User: The target is a DUF6881 domain-containing protein from Tenacibaculum maritimum.

Target sequence: MNYYKAKWLTATKEDPFRMIFEIGSDRFETRKIEFFERGLYGYAYNELEFNGTGLGTVPVPPIKEINESPEFEVEEITKSEFEFLWTLLIKNNTPNATEEDNS

Starting nanobody, numbered sequentially along the chain: QVQLVESGGGLVQAGGSLRLSCAASGFTFSIGAMGWYRQAPGKEREFVAAITIISGTTYYADSVKGRFTISRDNAKNTVYLQMNSLKPEDTAVYYCAVGIFGSRRSGTSPAYWGQGTQVTVSS

The two are predicted to dock like this:
């Protein structure tokens, strides 16, 4: 597994301005978190999609290719860095906690 | 609006060949990949092959390696799937897909699927 963080430098309000993602050896995304303005975020793993975030259906291009674009900055992060954010955000975003707040 | 149009499907004898095409329009190409999936009756849609938009790096499912070749015409936003040594188990509807890096579209119900083209391989 490889782990990355990306900034979308030309993101609009409706786009995630930052993303973190986990990629398998086949370069398909296996887990992803997207960050939006005002502390909003979405996440995806397996078939689960939260707040409109989904896993890509095609392999992620080589990071070098992505970084040649003026739209994005992508760098590799450690598994520990990814897991910290995943645990913090996914644990706080459980369906039971969310449903209790909305009703 | 993104449009993907597949063509080149048909009926072919086992051991034969077909060439699929997928023409894409309605978006500015940037970072991403285009590829092919297939779905046989009663089965889940499965990955077949993909090619990255800028560098042309290719990826294949194990079941098609050595038999299928994906390629892209950069000027036409078109991908091709050359299918050789076809087997009855290759019978499926073949779908073109595109993924754009940064796009919010879900992989389970993406806006970037074609209508599909039927490939039937007879014994």
């Amino acid at each position: 597994m490889n782990y990355y963080k990306a900034k979308w430098l030309t993101a609009t309000k409706e786009d995630p301005f930052r993303m973190i993602f986990e990629i398998g050896s086949d370069r398909f995304e296996t887990r992803k978190i997207e960050f939006f303005e005002r502390g909003l975020y979405g996440y995806a793993y397996n078939e689960l999609e939260f707040n409109g975030t989904g896993l890509g259906t095609v392999p992620v291009p080589p990071i070098k290719e992505i970084n040649e674009s003026p739209e994005f900055e992508v760098e590799e992060i450690t598994k520990s860095e990814f897991e910290f954010l995943w645990t913090l955000l996914i644990k706080n975003n459980t369906p039971n906690a969310t449903e209790e707040d909305n009703s | 609006q993104v449009q993907l149009v597949e063509s080149g499907g048909g009926l072919v004898q086992a051991g034969g060949s077909l060439r699929l095409s997928c023409a894409a329009s309605g978006f500015t190409f940037s970072i991403g990949a285009m590829g092919w999936y297939r779905q046989a009756p009663g089965k889940e849609r499965e990955f077949v092959a993909a090619i990255t938009i800028i560098s042309g790096t290719t990826y294949y499912a194990d079941s098609v390696k050595g038999r299928f070749t994906i390629s892209r015409d950069n000027a036409k936003n078109t991908v091709y799937l050359q299918m050789n040594s076809l087997k009855p188990e290759d019978t499926a509807v073949y779908y073109c897909a595109v993924g754009i890096f940064g796009s919010r579209r879900s992989g389970t119900s993406p806006a970037y699927w074609g209508q599909g083209t039927q490939v039937t391989v007879s014994s």

Model: All structures and binding outcomes here are computed predictions, with no experiment behind them.

User: What do A33S, G102R and T108G do to the starting binder?

Model: Predicted affinity falls. In the parent, CDR1's A33 rests against target V58, while CDR3's G102 grazes a largely hydrophobic patch including target W8, M19 and F72, and T108 hardly reaches the target. Arginine may suit that patch poorly, but the candidate has no reliable pose to check.

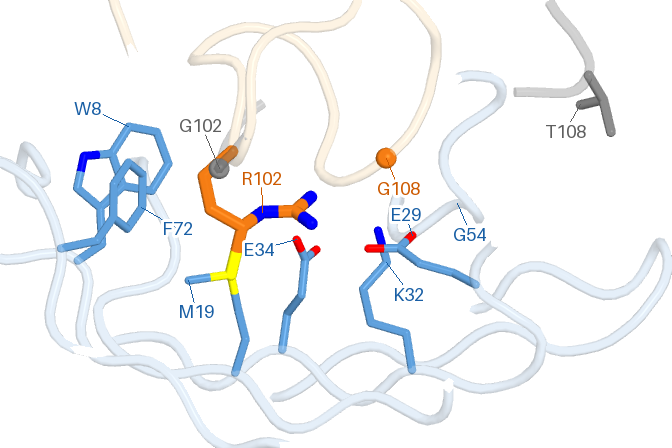
G102R and T108G near target W8, M19, E34 and F72, with old side chains gray, new ones orange and target residues blue. Throughout, dashed lines are the polar contacts of just the one model drawn; some don't hold up in repeat predictions, and the text doesn't count them.

User: How about T52K with R104I?

Model: Predicted affinity drops sharply, and the binding pose becomes uncertain. The parent's T52, in CDR2, sits against target P61, and its R104 touches target F36 and hydrogen-bonds to the backbone of N51. Isoleucine cannot make that bond and lysine may crowd the proline, though their effects cannot be separated.

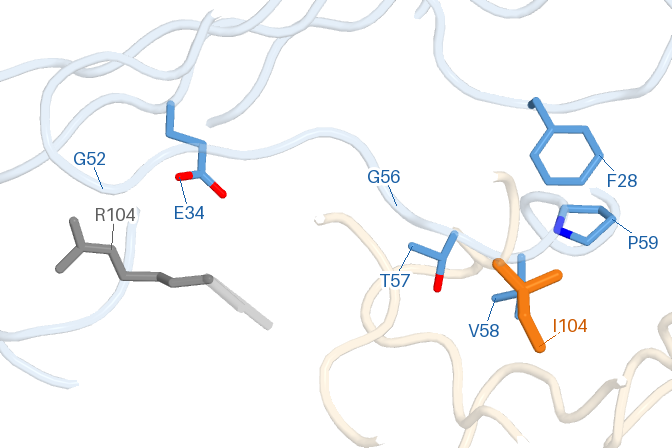
R104I overlaid on the parent's pose, near target F28, E34 and G52.

User: And F101A with R104A?

Model: These are expected to hurt badly, leaving no dependable pose. CDR3's F101 normally nestles among target A6, M19, F21, V60, I66, F72 and V74. Alanine would leave that hydrophobic pocket mostly empty, a plausible cause, although R104 loses its side chain too.

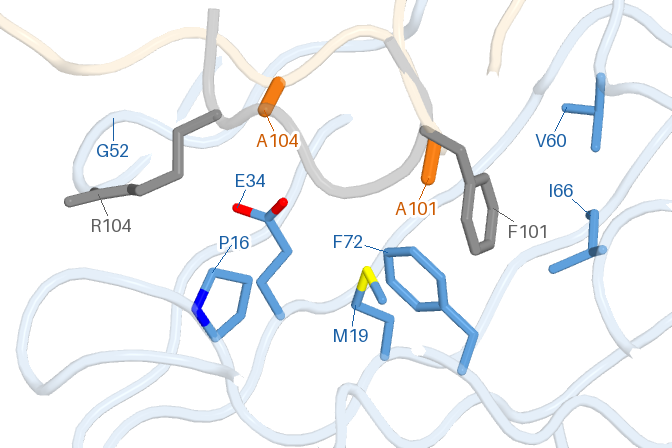
R104A and F101A overlaid on the parent's pose, near target M19, V60, I66 and F72.

User: What happens with Y59F and R104Y?

Model: Predicted affinity holds about steady. In CDR2, F59 lies against target R27 and P59 just as tyrosine does, so the hydroxyl seems dispensable. Y104 gives up the arginine's contacts and only brushes target D15, suggesting that R104 is no anchor. The parent stays.

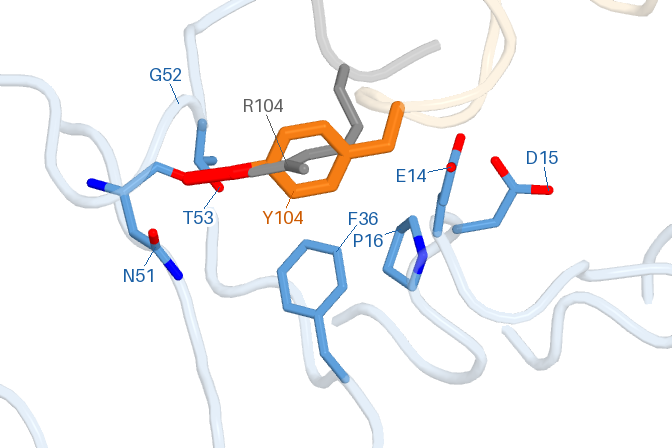
R104Y near target D15, F36 and N51.

User: What about I31V and G102P?

Model: Predicted affinity increases, and this becomes the parent. In CDR1, V31 keeps target P61 and I66, trading E65 and S69 for F72. P102 settles against target W8, M19 and F72, which glycine only skims. Proline offers a nonpolar ring and may stiffen CDR3, but the credit belongs to the pair.

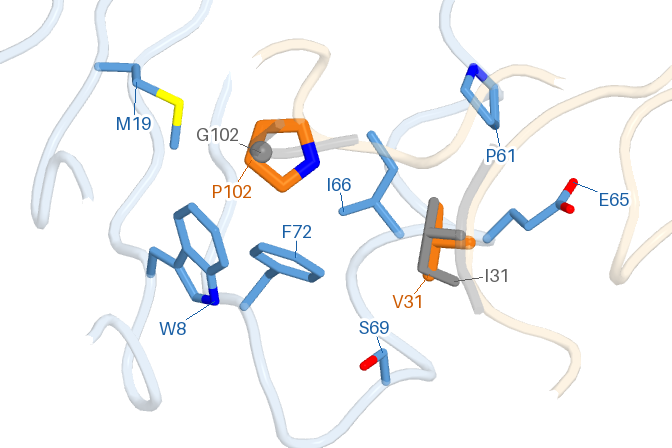
I31V and G102P with target W8, M19, P61, I66 and F72.

User: How do F101Q, P102L and S103D fare on that parent?

Model: There is a large fall in predicted affinity. Q101 retains target V60 but loses F21, I66 and F72, while L102 exchanges target W8 for A6. Position 103 stays peripheral. A polar amide is probably a poor substitute for the ring in that pocket.

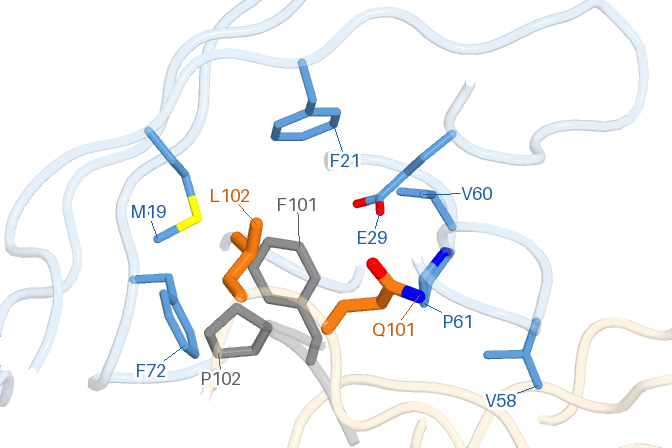
F101Q and P102L with target M19, F21, V60 and F72.

User: Does V31L with I53T change anything?

Model: The pair is expected to hurt. L31 keeps valine's partners and adds target E65, while CDR2's position 53 only grazes E65 with either side chain. These contacts do not explain the decline.

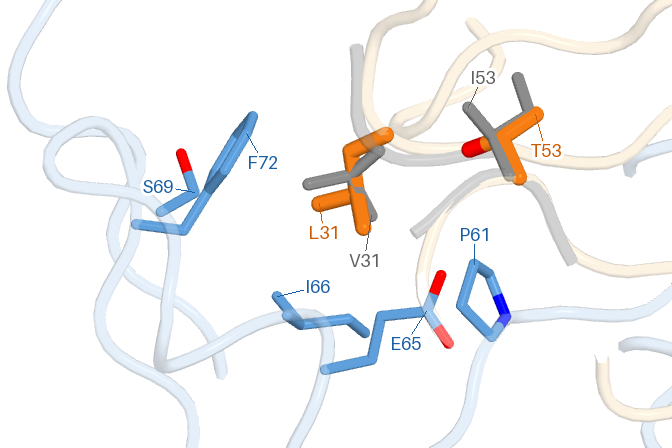
V31L and I53T near target P61, E65, I66 and F72.

User: What if CDR2 takes T57A and Y59W?

Model: Predicted affinity decreases. The binder's T57 lightly touches target P62 and E65, and alanine loses that. W59 meets the same target R27 and P59 as tyrosine, so the larger ring finds no new partner. A new hydrogen bond from binder S103 to target E29 evidently does not compensate.

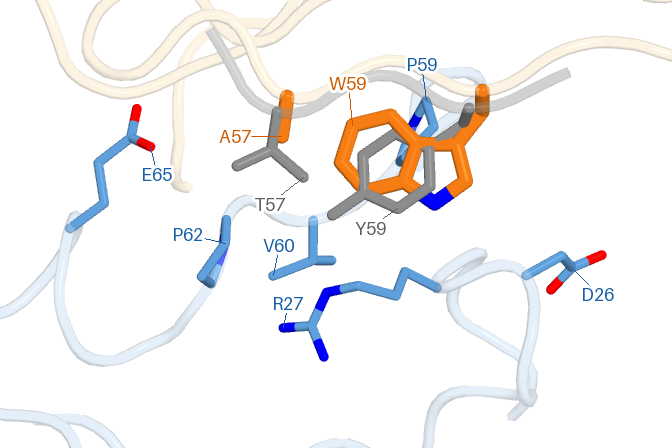
Y59W and T57A near target R27, P59, P62 and E65.

User: And A33F, T52V and S55R together?

Model: Predicted affinity falls steeply, with no trustworthy pose. The parent's T52 and S55 both hydrogen-bond to target E65, and valine lacks the hydroxyl for that. Phenylalanine may also be too bulky where binder A33 meets target V58.

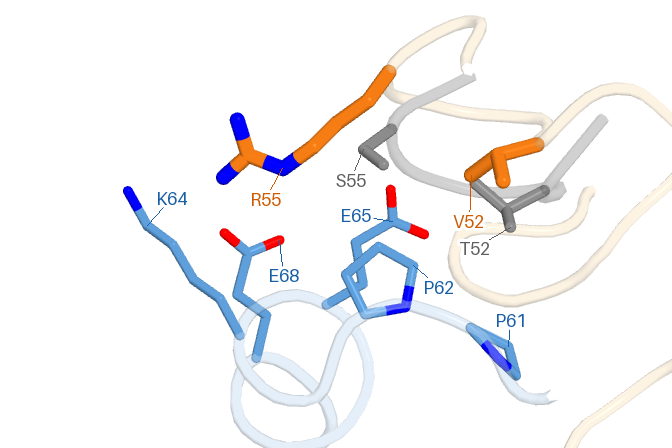
S55R and T52V near target P61, P62 and E65.

User: What comes of Y59L and P102Y?

Model: They are expected to hurt severely, and the pose is unresolved. Leucine removes the flat ring lying against target R27 and P59, while tyrosine adds bulk beside target W8, M19 and F72. Either could be responsible.

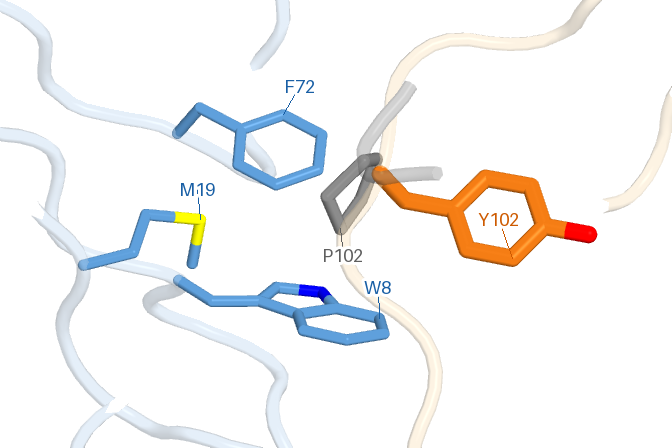
P102Y with target W8, M19 and F72.

User: Suppose P102Y comes with S55L and R104G.

Model: Predicted affinity goes down. Y102 keeps proline's partners and adds target P16 and F21, but the binder shifts position. L55 retains the backbone hydrogen bond to target E65 and loses the side-chain one, and position 104 stays marginal. Tyrosine can evidently be accommodated, yet its wider contact brings no net gain in this combination.

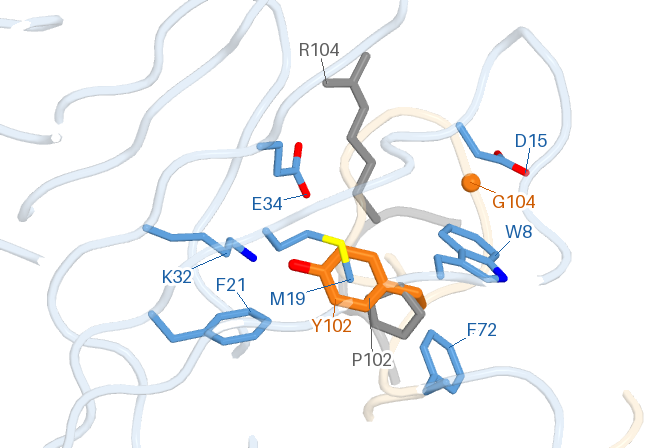
P102Y and R104G near target W8, M19, F21 and F72.

User: How about G32S with F101Y?

Model: A large decrease in predicted affinity follows, with no credible pose. Tyrosine would bring a hydroxyl into the nonpolar pocket of target F21, V60, I66 and F72. Serine adds a side chain where CDR1's G32 skims target P61 and E65. Both are plausible liabilities.

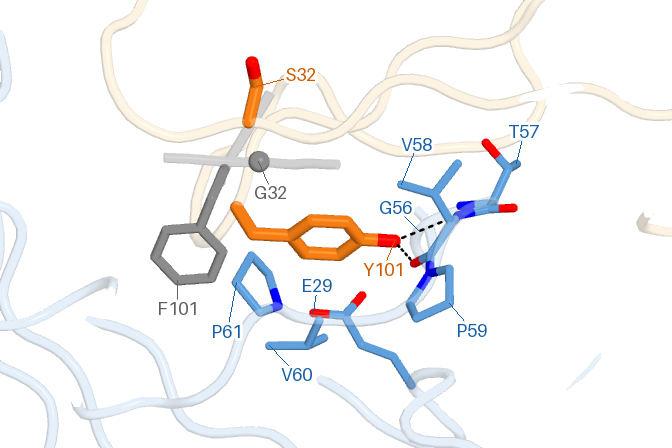
F101Y and G32S near target V58, P59, V60 and P61.

User: What do S55G and A111D do?

Model: Predicted affinity rises, and both are carried forward. CDR3's D111 hydrogen-bonds to the backbone and side chain of target T57, which alanine hardly reaches. G55 keeps its backbone bond to target E65. Binder T57 gains a bond to that glutamate as I54 lets go of it. The gain could come from either site.

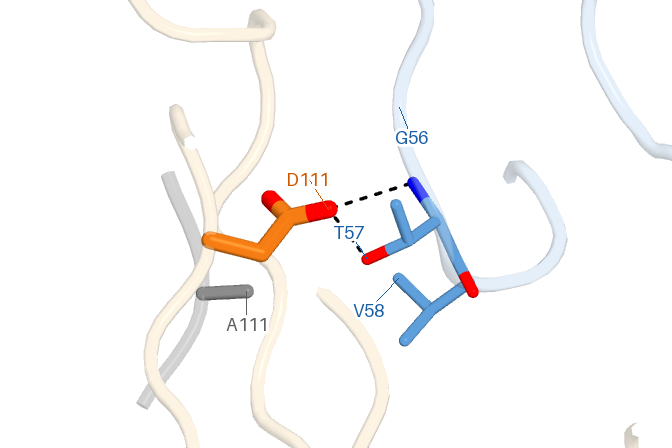
A111D beside target G56, T57 and V58.

User: And V31P with R105E?

Model: Predicted affinity is essentially unchanged, so the parent stays. P31 keeps target I66 and F72 and adds S69, consistent with a compact nonpolar residue sufficing there. CDR3's position 105 has no persistent target contact with either charge.

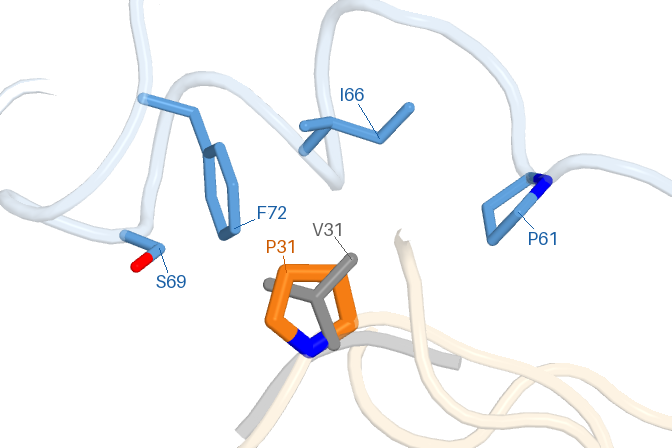
V31P with target P61, I66, S69 and F72.

User: What about Y59V, P102F and T108R?

Model: Predicted affinity plunges, and no pose is well supported. Valine removes the ring against target R27 and P59, and phenylalanine replaces the compact proline beside target W8, M19 and F72. The parent's T108 has no lasting contact to lose, so the other two are likelier suspects.

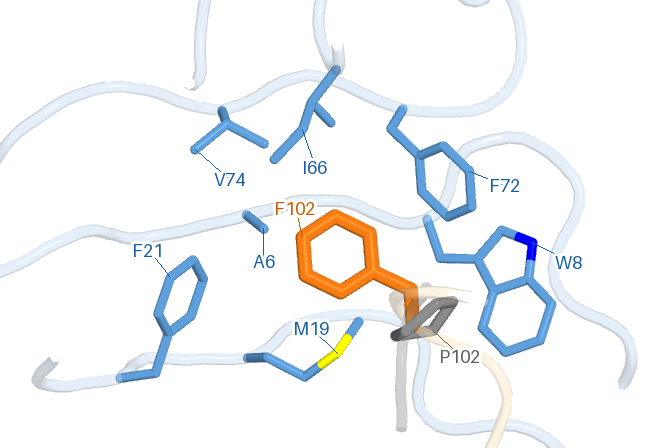
P102F among target W8, M19, F21 and F72.

User: How does a candidate with I54R, A97I and T108G do?

Model: The set is expected to help, and it becomes the parent. R54 lies along target E65, E68 and S69, where isoleucine makes only glancing contact. Its charge should suit that acidic helix, though no salt bridge appears. CDR3's I97 reaches target V58 more fully than alanine, and G108 stays off the target. The gain comes despite binder W113 losing target T57 and D111 losing its bond to that residue's backbone.

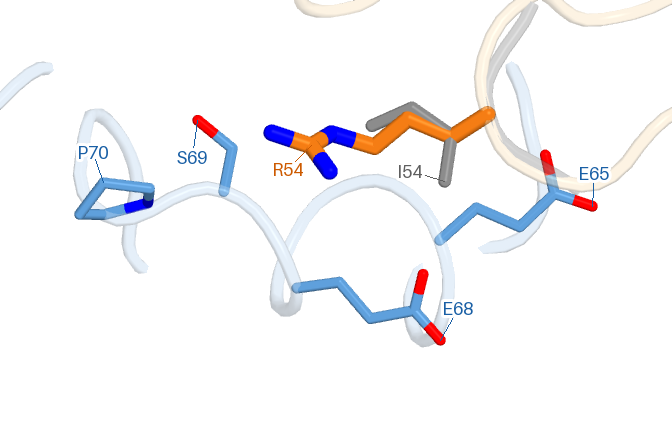
I54R beside target E65, E68, S69 and P70.

User: What happens with V31Y and F101V?

Model: Predicted affinity declines. V101 touches target V58, V60 and P61 but loses F21, I66 and F72. Y31 trades target I66 for E71, and binder P102 moves from target W8 toward F21. Valine seems too short for the pocket, though position 31 may contribute too.

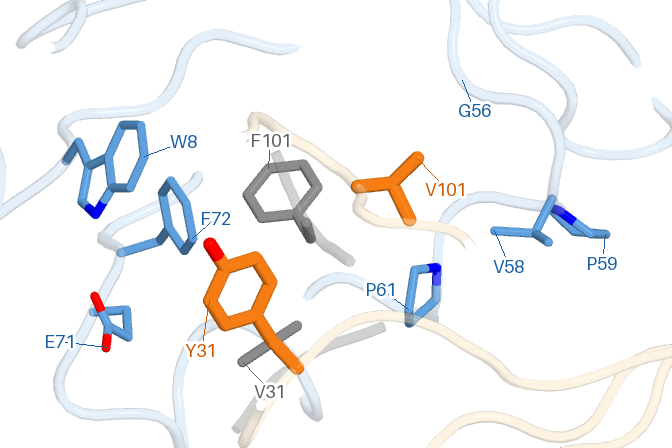
F101V and V31Y near target V58, P61, E71 and F72.

User: And G32S, Y59N and P102E?

Model: These are expected to hurt greatly. E102 loses target W8 and brings its negative charge close to target E34, where repulsion is likely. N59 keeps target P59 but loses R27, binder A50 also loses target P59, and S32 makes no lasting contact.

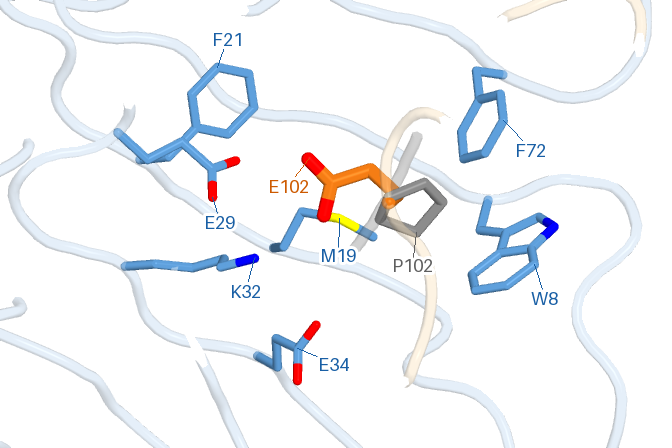
P102E near target W8, M19, E34 and F72.

User: Which design is best overall?

Model: The one carrying I31V, I54R, S55G, A97I, G102P, T108G and A111D. Its predicted affinity is far above the starting binder's, and its modelled interface is moderately confident.

Its sequence is: QVQLVESGGGLVQAGGSLRLSCAASGFTFSVGAMGWYRQAPGKEREFVAAITIRGGTTYYADSVKGRFTISRDNAKNTVYLQMNSLKPEDTAVYYCIVGIFPSRRSGGSPDYWGQGTQVTVSS

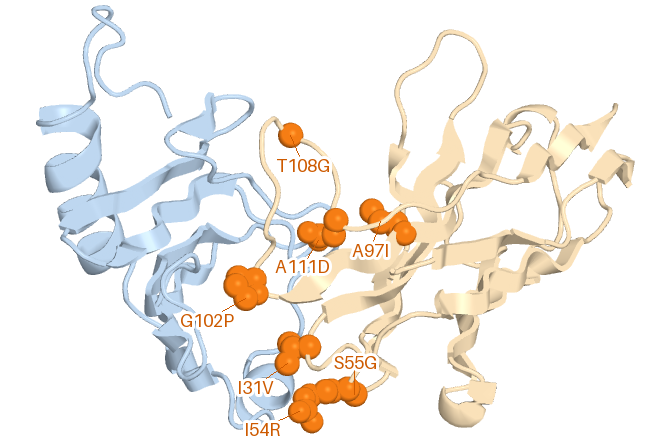
The whole final complex, with the target pale blue, the binder pale orange and side chains that differ from the start as orange spheres.

User: So what does this target want from a binder?

Model: The predictions favor a hydrophobic center with polar contacts around it, though mutations always come in groups, so individual preferences are inferences. Binder F101 fills the pocket of target F21, V60, I66 and F72, and every candidate replacing it has lower predicted affinity. Beside it, they favor proline at 102 against target W8, M19 and F72, and valine or proline at 31.

Along target residues 57 to 59, the best design uses framework Y37 and F47, small A33 and A50, and nonpolar I97. Binder position 59 does best with tyrosine or phenylalanine against target R27 and P59. At the acidic helix, the predictions favor hydrogen bonds to target E65 from binder T52, T57 and the G55 backbone, with R54 alongside. D111 belongs to a favorable pair, though its backbone contact with target T57 does not last. Positions 104 and 105 appear more tolerant, although in the final model they contact target W8 and form a salt bridge with target E49, respectively.

The predictions argue against smaller or more polar residues at binder position 101, charged or bulky ones at 102, losing the ring at 59, and replacing G32, A33 or T52.